Target, large ribosomal subunit protein uL23 (possibly a single domain): MEARDILRKPIVTEKTMALLEDNKYSFLVDIKANKSEIKKAVEQIFKVKVEKVNTLIVKGKPKRVRNSVGRTSDVKKAIVKLREGDKIELFEGI

Starting design, a 71-residue minibinder: SEEERELRRLYRRMLRRLERLEKSLVRLRKNGDEDDPEARRRIEFLEDRVRQYKRYLKKLMERMEEARKRQ

Computed backbone of the complex, before any changes:
Amino acid sequence: MEARDILRKPIVTEKTMALLEDNKYSFLVDIKANKSEIKKAVEQIFKVKVEKVNTLIVKGKPKRVRNSVGRTSDVKKAIVKLREGDKIELFEGI
Amino acid sequence: SEEERELRRLYRRMLRRLERLEKSLVRLRKNGDEDDPEARRRIEFLEDRVRQYKRYLKKLMERMEEARKRQ
Repeated sequence: MEARDILRKPIVTEKTMALLEDNKYSFLVDIKANKSEIKKAVEQIFKVKVEKVNTLIVKGKPKRVRNSVGRTSDVKKAIVKLREGDKIELFEGI
Repeated sequence: SEEERELRRLYRRMLRRLERLEKSLVRLRKNGDEDDPEARRRIEFLEDRVRQYKRYLKKLMERMEEARKRQ
């Protein structure tokens, strides 16, 4: 799986902005990607060294559409801690 | 509007965090040994965080303006 197929987009919220103070970056990632694949993808795309990856899956929620019940998709989030001195620019194209 | 008020509250919270970061940066520049590579790295790290917070605040301002125009 290619790095760009693994790493979807940065997650930027009040909470994830606070994590930047700990050199931690949050990303939406492919649900099938494991920690090793995510580490390699981040290192390849951003030219940084990753110290740690934590992942979590956020379960899709039930939703009602007319006479049926569906679910939103499950998503996987990754929190990636970088080596001291490395950084990622989050706001390209602002 | 409710959306604009929520964004304004978020903006104020993030602005307070930026102000704390800027105060830390001032202290670090005053107290740091300019010839110490570790001190320089800490300053550069904090400068980058300040820059990213400022960009986030700019994005929040844009969202507040958009919410205001929808009214």

The target's site spans a helix bearing Glu14, Met17, Leu20 and Glu21, a strand bearing Tyr25, and loops containing Val12, Asn23 and Glu84 through Phe91. The binder faces it with two helices.

Every structure and outcome here is computed rather than measured, so statements about binding are predictions. Each step swaps binder residues in the template, the best design so far.

## Step 1: F45Y

What does adding a hydroxyl with F45Y, on helix 2, do?

Prediction: The variant ranks far worse. The binder's Phe45 rests against target Glu21 and Asn23, but with tyrosine the complex cannot be modelled reliably. The hydroxyl may not fit there.

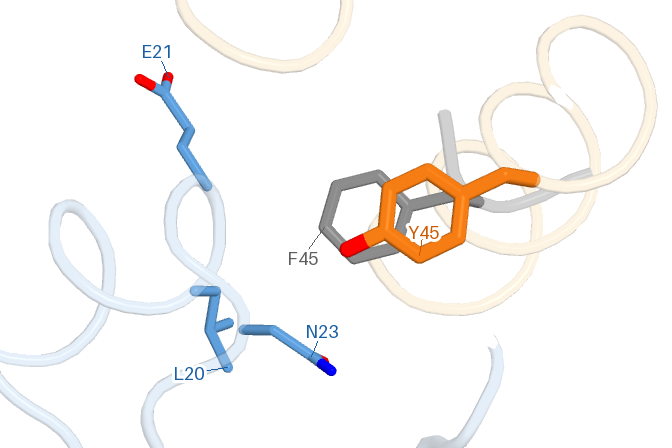
F45Y, with the old side chain gray, the new one orange, and target Leu20, Glu21 and Asn23 blue. In every panel, a dashed line is a polar contact in that particular model; some don't hold up in repeat predictions, and the text doesn't count them.

## Step 2: R41Y, Y56F

How do R41Y and Y56F, both on helix 2, fare?

Prediction: The pair scores below the template. Arg41 only grazes target Glu84, while Tyr56 lies against target Val12, Met17 and Phe91. Phenylalanine keeps the ring, yet the placement becomes uncertain. Either the lost charge or the lost hydroxyl could matter.

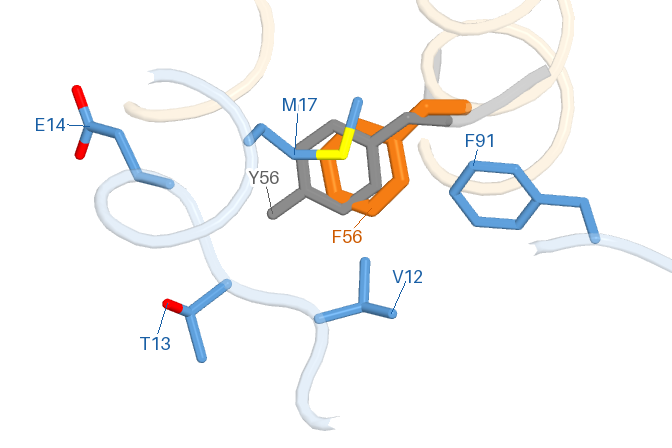
Y56F overlaid on the template's pose, near target Val12, Met17 and Phe91.

## Step 3: R13Y, K58R

What follows from R13Y on helix 1 with K58R on helix 2?

Prediction: Predicted affinity decreases sharply, and no dependable pose emerges. Tyrosine cannot reproduce Arg13's salt bridge to target Glu14. That seems the likelier cause, since Lys58 merely brushes target Ile94 and arginine keeps its charge.

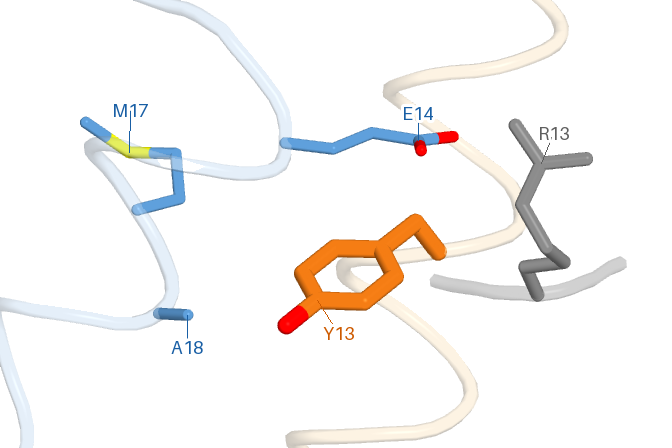
R13Y beside target Glu14, Met17 and Ala18.

## Step 4: R17N, R49L

Can the binder exchange an arginine on each helix through R17N and R49L?

Prediction: It is predicted to bind much worse, with its position unresolved. Arg17 hardly reaches target Ala18, but Arg49 lies along target Leu20 and hydrogen-bonds to its backbone, Asn23 and Tyr25. Leucine's side chain can form none of these bonds, making it the stronger suspect.

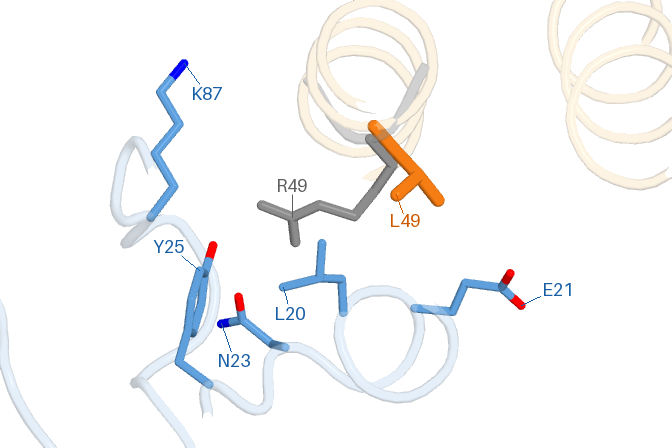
R49L overlaid on the template's pose, near target Leu20, Asn23 and Tyr25.

## Step 5: R13S, L21F

What happens with R13S and L21F on helix 1?

Prediction: This variant ranks worse and has no trustworthy pose. Serine gives up the salt bridge to target Glu14, and phenylalanine adds bulk where the binder's Leu21 meets target Glu21. Both Arg13 replacements suggest its charge helps, though neither is tested alone.

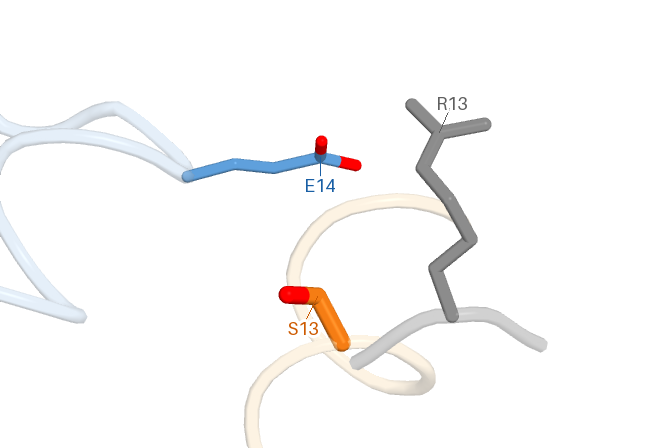
R13S beside target Glu14.

## Step 6: R17L, Y56V

How do the aliphatic swaps R17L and Y56V compare with the template?

Prediction: They score far below it, and the docking is unreliable. Valine is probably too short to cover target Val12, Met17 and Phe91 as Tyr56 does, although losing the binder's Arg17 may contribute.

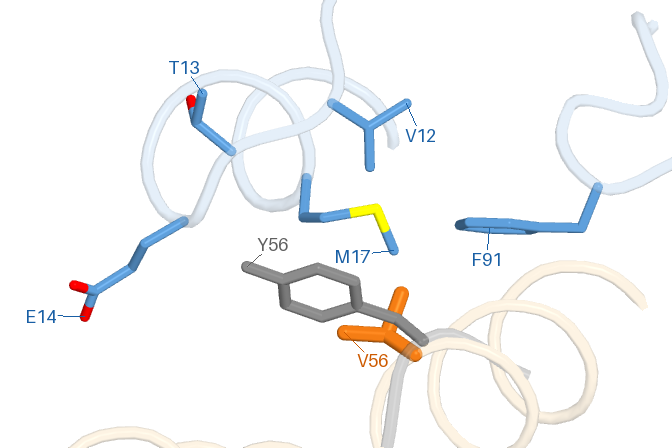
Y56V overlaid on the template's pose, near target Val12, Met17 and Phe91.

## Step 7: L10A, K69R

What comes of L10A on helix 1 and K69R near the end of helix 2?

Prediction: Predicted affinity increases, and this becomes the template. Leu10 presses against target Glu14, whereas alanine scarcely meets it; position 69 has no lasting target contact either way. Elsewhere, Arg51 gains a salt bridge to target Glu89, Gln52 touches that same glutamate, and Tyr56 reaches target Glu14. Trimming the leucine may let the binder settle, but the swaps are not separated.

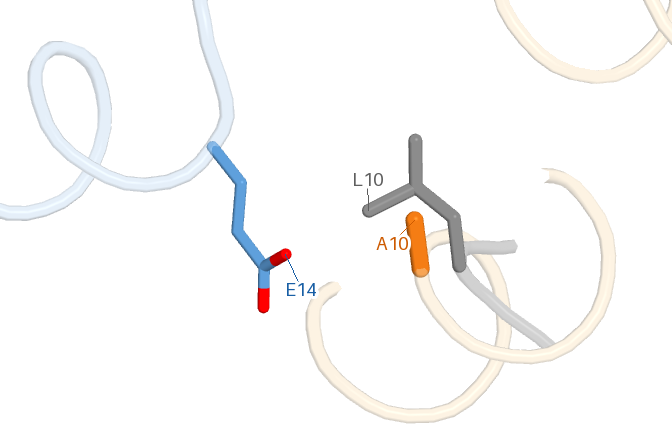
L10A beside target Glu14.

## Step 8: Q52N, Y53E

What is the effect of the neighboring swaps Q52N and Y53E on helix 2?

Prediction: The design ranks far worse, with no credible pose. Gln52 hydrogen-bonds to the backbone of target Ile88 and Leu90, which the shorter asparagine may not reach. Tyr53 covers target Met17 and hydrogen-bonds to its backbone and to Glu21. Glutamate removes that ring and could repel Glu21.

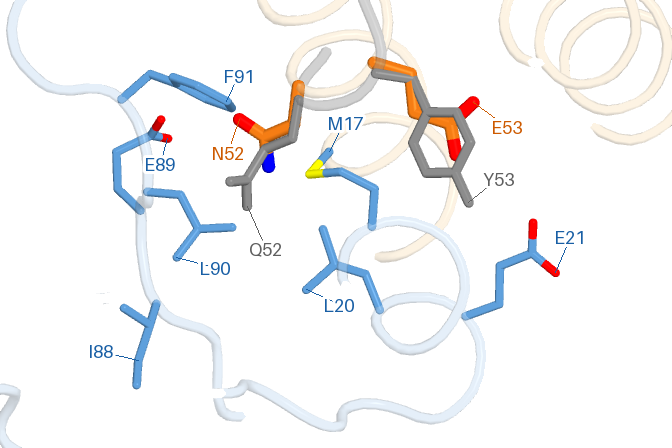
Q52N and Y53E overlaid on the template's pose, near target Met17, Glu21, Ile88 and Leu90.

## Step 9: R51D

What does reversing a helix 2 charge with R51D do?

Prediction: Predicted affinity decreases steeply. Arg51 pairs with target Glu89, despite lying near the positive Lys87. Aspartate instead puts a negative charge beside Glu89, and repulsion plausibly explains why the pose shifts and Gln52 loses contact with that residue.

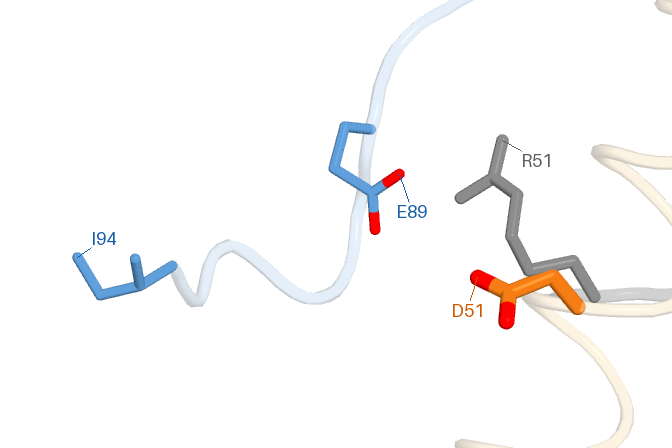
R51D beside target Glu89 and Ile94.

## Step 10: R51G

And if R51G removes that side chain altogether?

Prediction: The variant ranks about level with the template, which is retained. Glycine loses both the bridge to target Glu89 and the unfavorable proximity to Lys87, while Gln52 picks up target Leu20. The bridge thus looks dispensable, suggesting that aspartate's problem is its own charge.

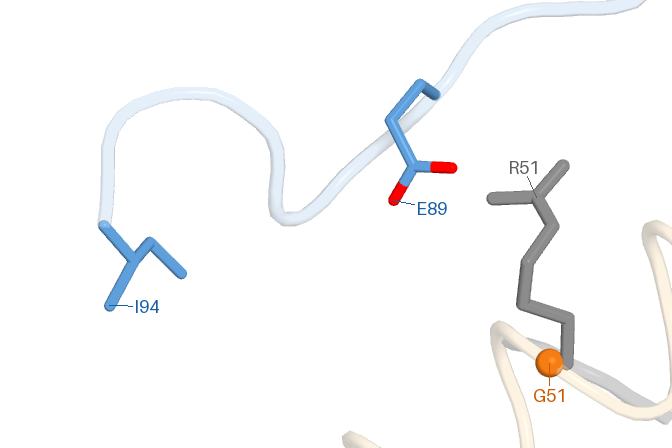
R51G beside target Glu89 and Ile94.

## Step 11: R49W, R55L

How does helix 2 take the hydrophobic swaps R49W and R55L?

Prediction: The binder is predicted to bind worse. It adopts another pose, where Trp49 meets target Pro10, Tyr25, Phe27, Phe46 and Ile88 in place of arginine's hydrogen-bond network. Arg55 in the template bonds to the backbone of target Phe91 and lies against Phe91 and Ile94; Leu55 makes no stable contact. The new packing apparently fails to repay these losses.

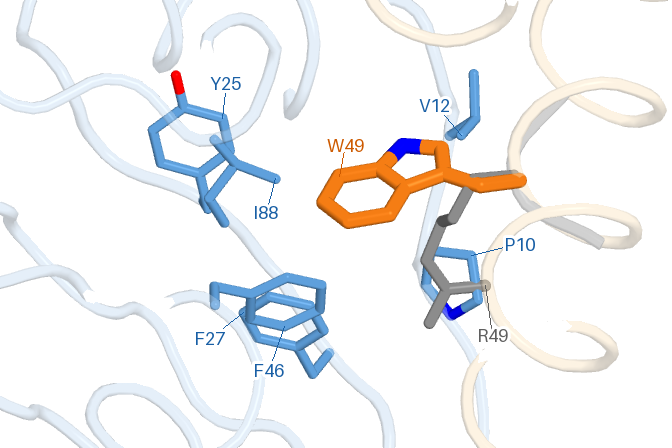
R49W with the old binder overlaid on the new pose, near target Pro10, Tyr25, Phe27, Phe46 and Ile88.

## Step 12: R55L, Y56K

Where does R55L with Y56K rank?

Prediction: It ranks far worse, and its placement is doubtful. Tyr56 in this template touches target Val12, Thr13, Glu14, Met17 and Phe91, and hydrogen-bonds to Glu14's backbone. Charged, flexible lysine probably suits this largely nonpolar patch poorly, while Leu55 forfeits arginine's bond to Phe91.

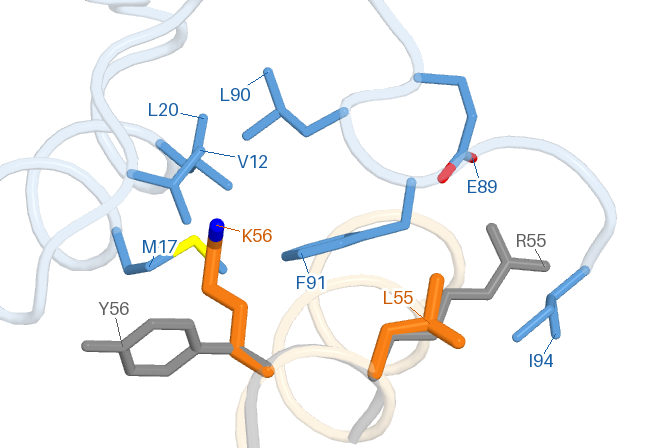
Y56K and R55L overlaid on the template's pose, near target Val12, Met17, Phe91 and Ile94.

## Step 13: Y53K, Y56N

What happens when Y53K and Y56N replace both helix 2 tyrosines?

Prediction: The result scores far below the template, without a convincing pose. Both rings lie against target Met17, and neither polar replacement offers a comparable flat surface. Any attraction between Lys53 and target Glu21 appears insufficient.

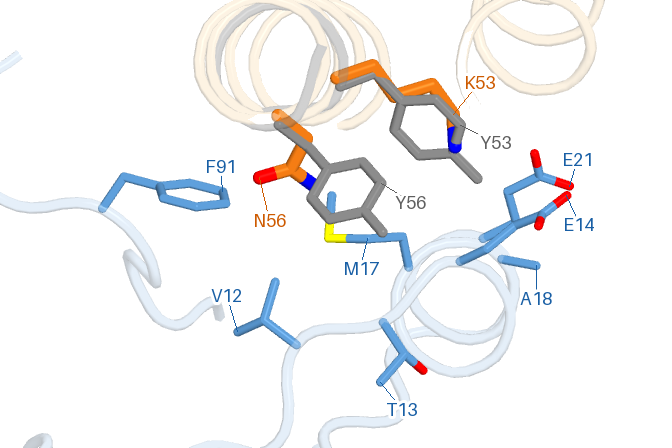
Y56N and Y53K overlaid on the template's pose, near target Val12, Met17, Glu21 and Phe91.

## Step 14: R49Y

How does R49Y fare on its own?

Prediction: Predicted affinity decreases. The binder docks differently, with Tyr49 against target Pro10, Val12 and Phe91, and arginine's bonds to target Leu20, Asn23 and Tyr25 are gone. This single swap supports the idea that Arg49 sets the binder's orientation.

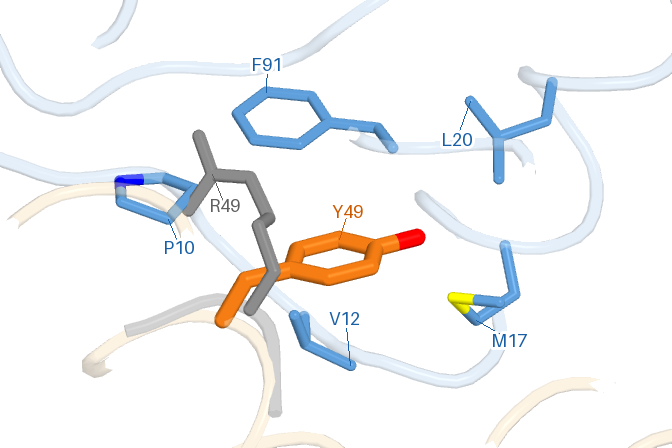
R49Y with the old binder overlaid on the new pose, near target Pro10, Val12 and Phe91.

## Step 15: Y56I, K59M

What do Y56I and K59M, a helical turn apart, produce?

Prediction: The pair is predicted to bind much worse, and the pose is uncertain. Lys59 only skims target Phe91, so the larger loss is probably Tyr56. Isoleucine is hydrophobic but lacks the ring's reach and the hydroxyl for bonding to target Glu14.

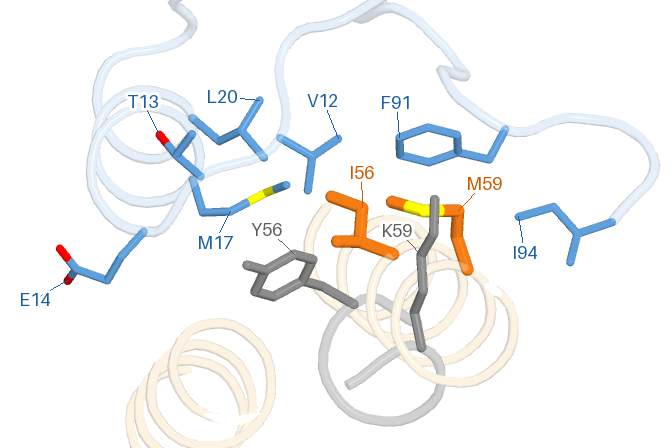
Y56I and K59M near target Val12, Glu14, Met17 and Phe91.

## Step 16: A10Q, R55M

How do A10Q and R55M, one on each helix, affect the design?

Prediction: It ranks far worse and cannot be placed with confidence. Glutamine restores bulk where Ala10 just grazes target Glu14. Methionine might still cover target Phe91 and Ile94, but loses Arg55's charge and backbone bond. Either could be responsible.

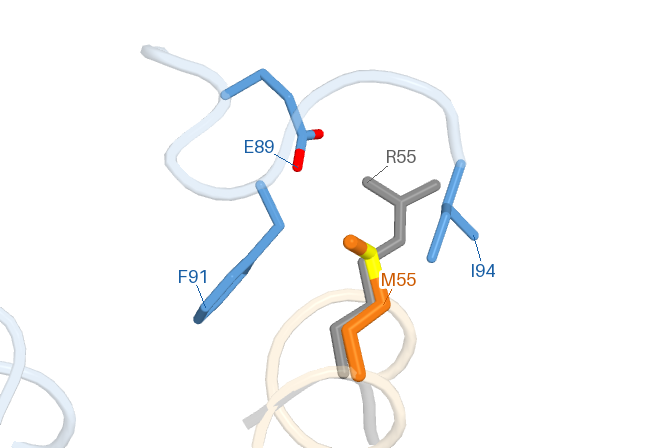
R55M overlaid on the template's pose, near target Glu89, Phe91 and Ile94.

## Step 17: R55K

What changes with R55K, which exchanges one basic residue for another?

Prediction: The variant scores above the template and replaces it. Lysine keeps the contacts with target Phe91 and Ile94 while trading the backbone hydrogen bond for a salt bridge to target Glu89. Arg41 also gains a bridge to target Glu84. Lysine seems well matched to a spot where nonpolar surface borders an acid.

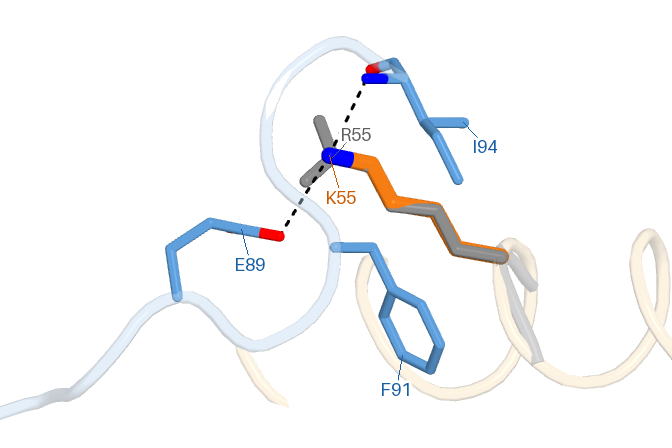
R55K beside target Glu89, Phe91 and Ile94.

## Step 18: S24E, V50I

What results from S24E on helix 1 and V50I on helix 2?

Prediction: The design is predicted to bind better, and both swaps are kept. Neither position holds a target contact before or after, so direct contacts do not explain the gain. Arg20 now bridges to target Glu21 and Tyr53 reaches target Leu20, while the binder's Leu21 leaves Glu21. The helices may have adjusted against each other.

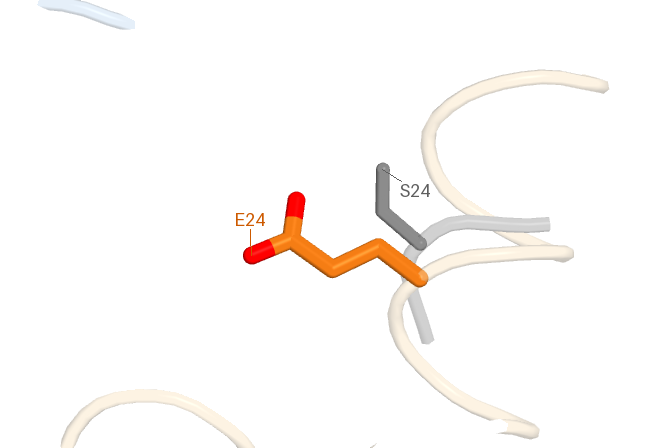
S24E, with no target residue close enough to be drawn.

## What this target wants

The best design carries L10A, S24E, V50I, R55K and K69R. It ranks far better than the start, and its interface is predicted with confidence.

Final sequence: SEEERELRRAYRRMLRRLERLEKELVRLRKNGDEDDPEARRRIEFLEDRIRQYKKYLKKLMERMEEARRRQ

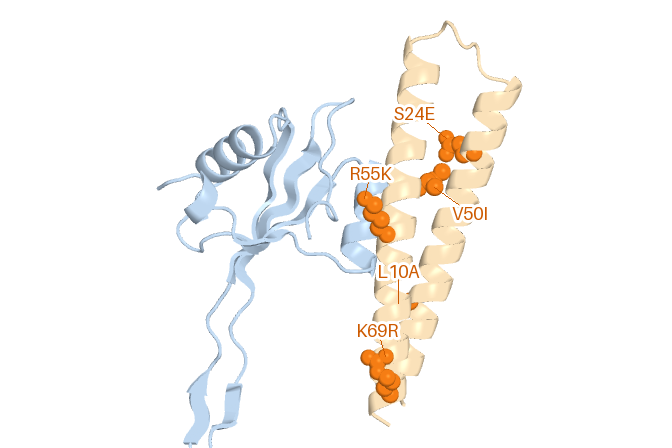
The final complex, with the target pale blue, the binder pale orange, and side chains that differ from the start as orange spheres.

The predictions favor an interface centered on helix 2. Tyr53 and Tyr56 cover the patch around target Met17, Arg49 bonds to target Leu20, Asn23 and Tyr25, and Gln52 holds the backbone of target Ile88 and Leu90. Position 45 prefers phenylalanine to tyrosine, and position 55 prefers lysine to arginine. The evidence for positions 52, 53 and 56 comes only from paired swaps.

Around this center, the models favor positive side chains facing the target's acids: Arg13 for Glu14, Arg17 and Arg20 for Glu21, Arg41 for Glu84, and Lys55 for Glu89. A small residue at position 10 may also help. They disfavor an acid at position 51, a hydrophobic or aromatic replacement for Arg49, and the loss of either tyrosine.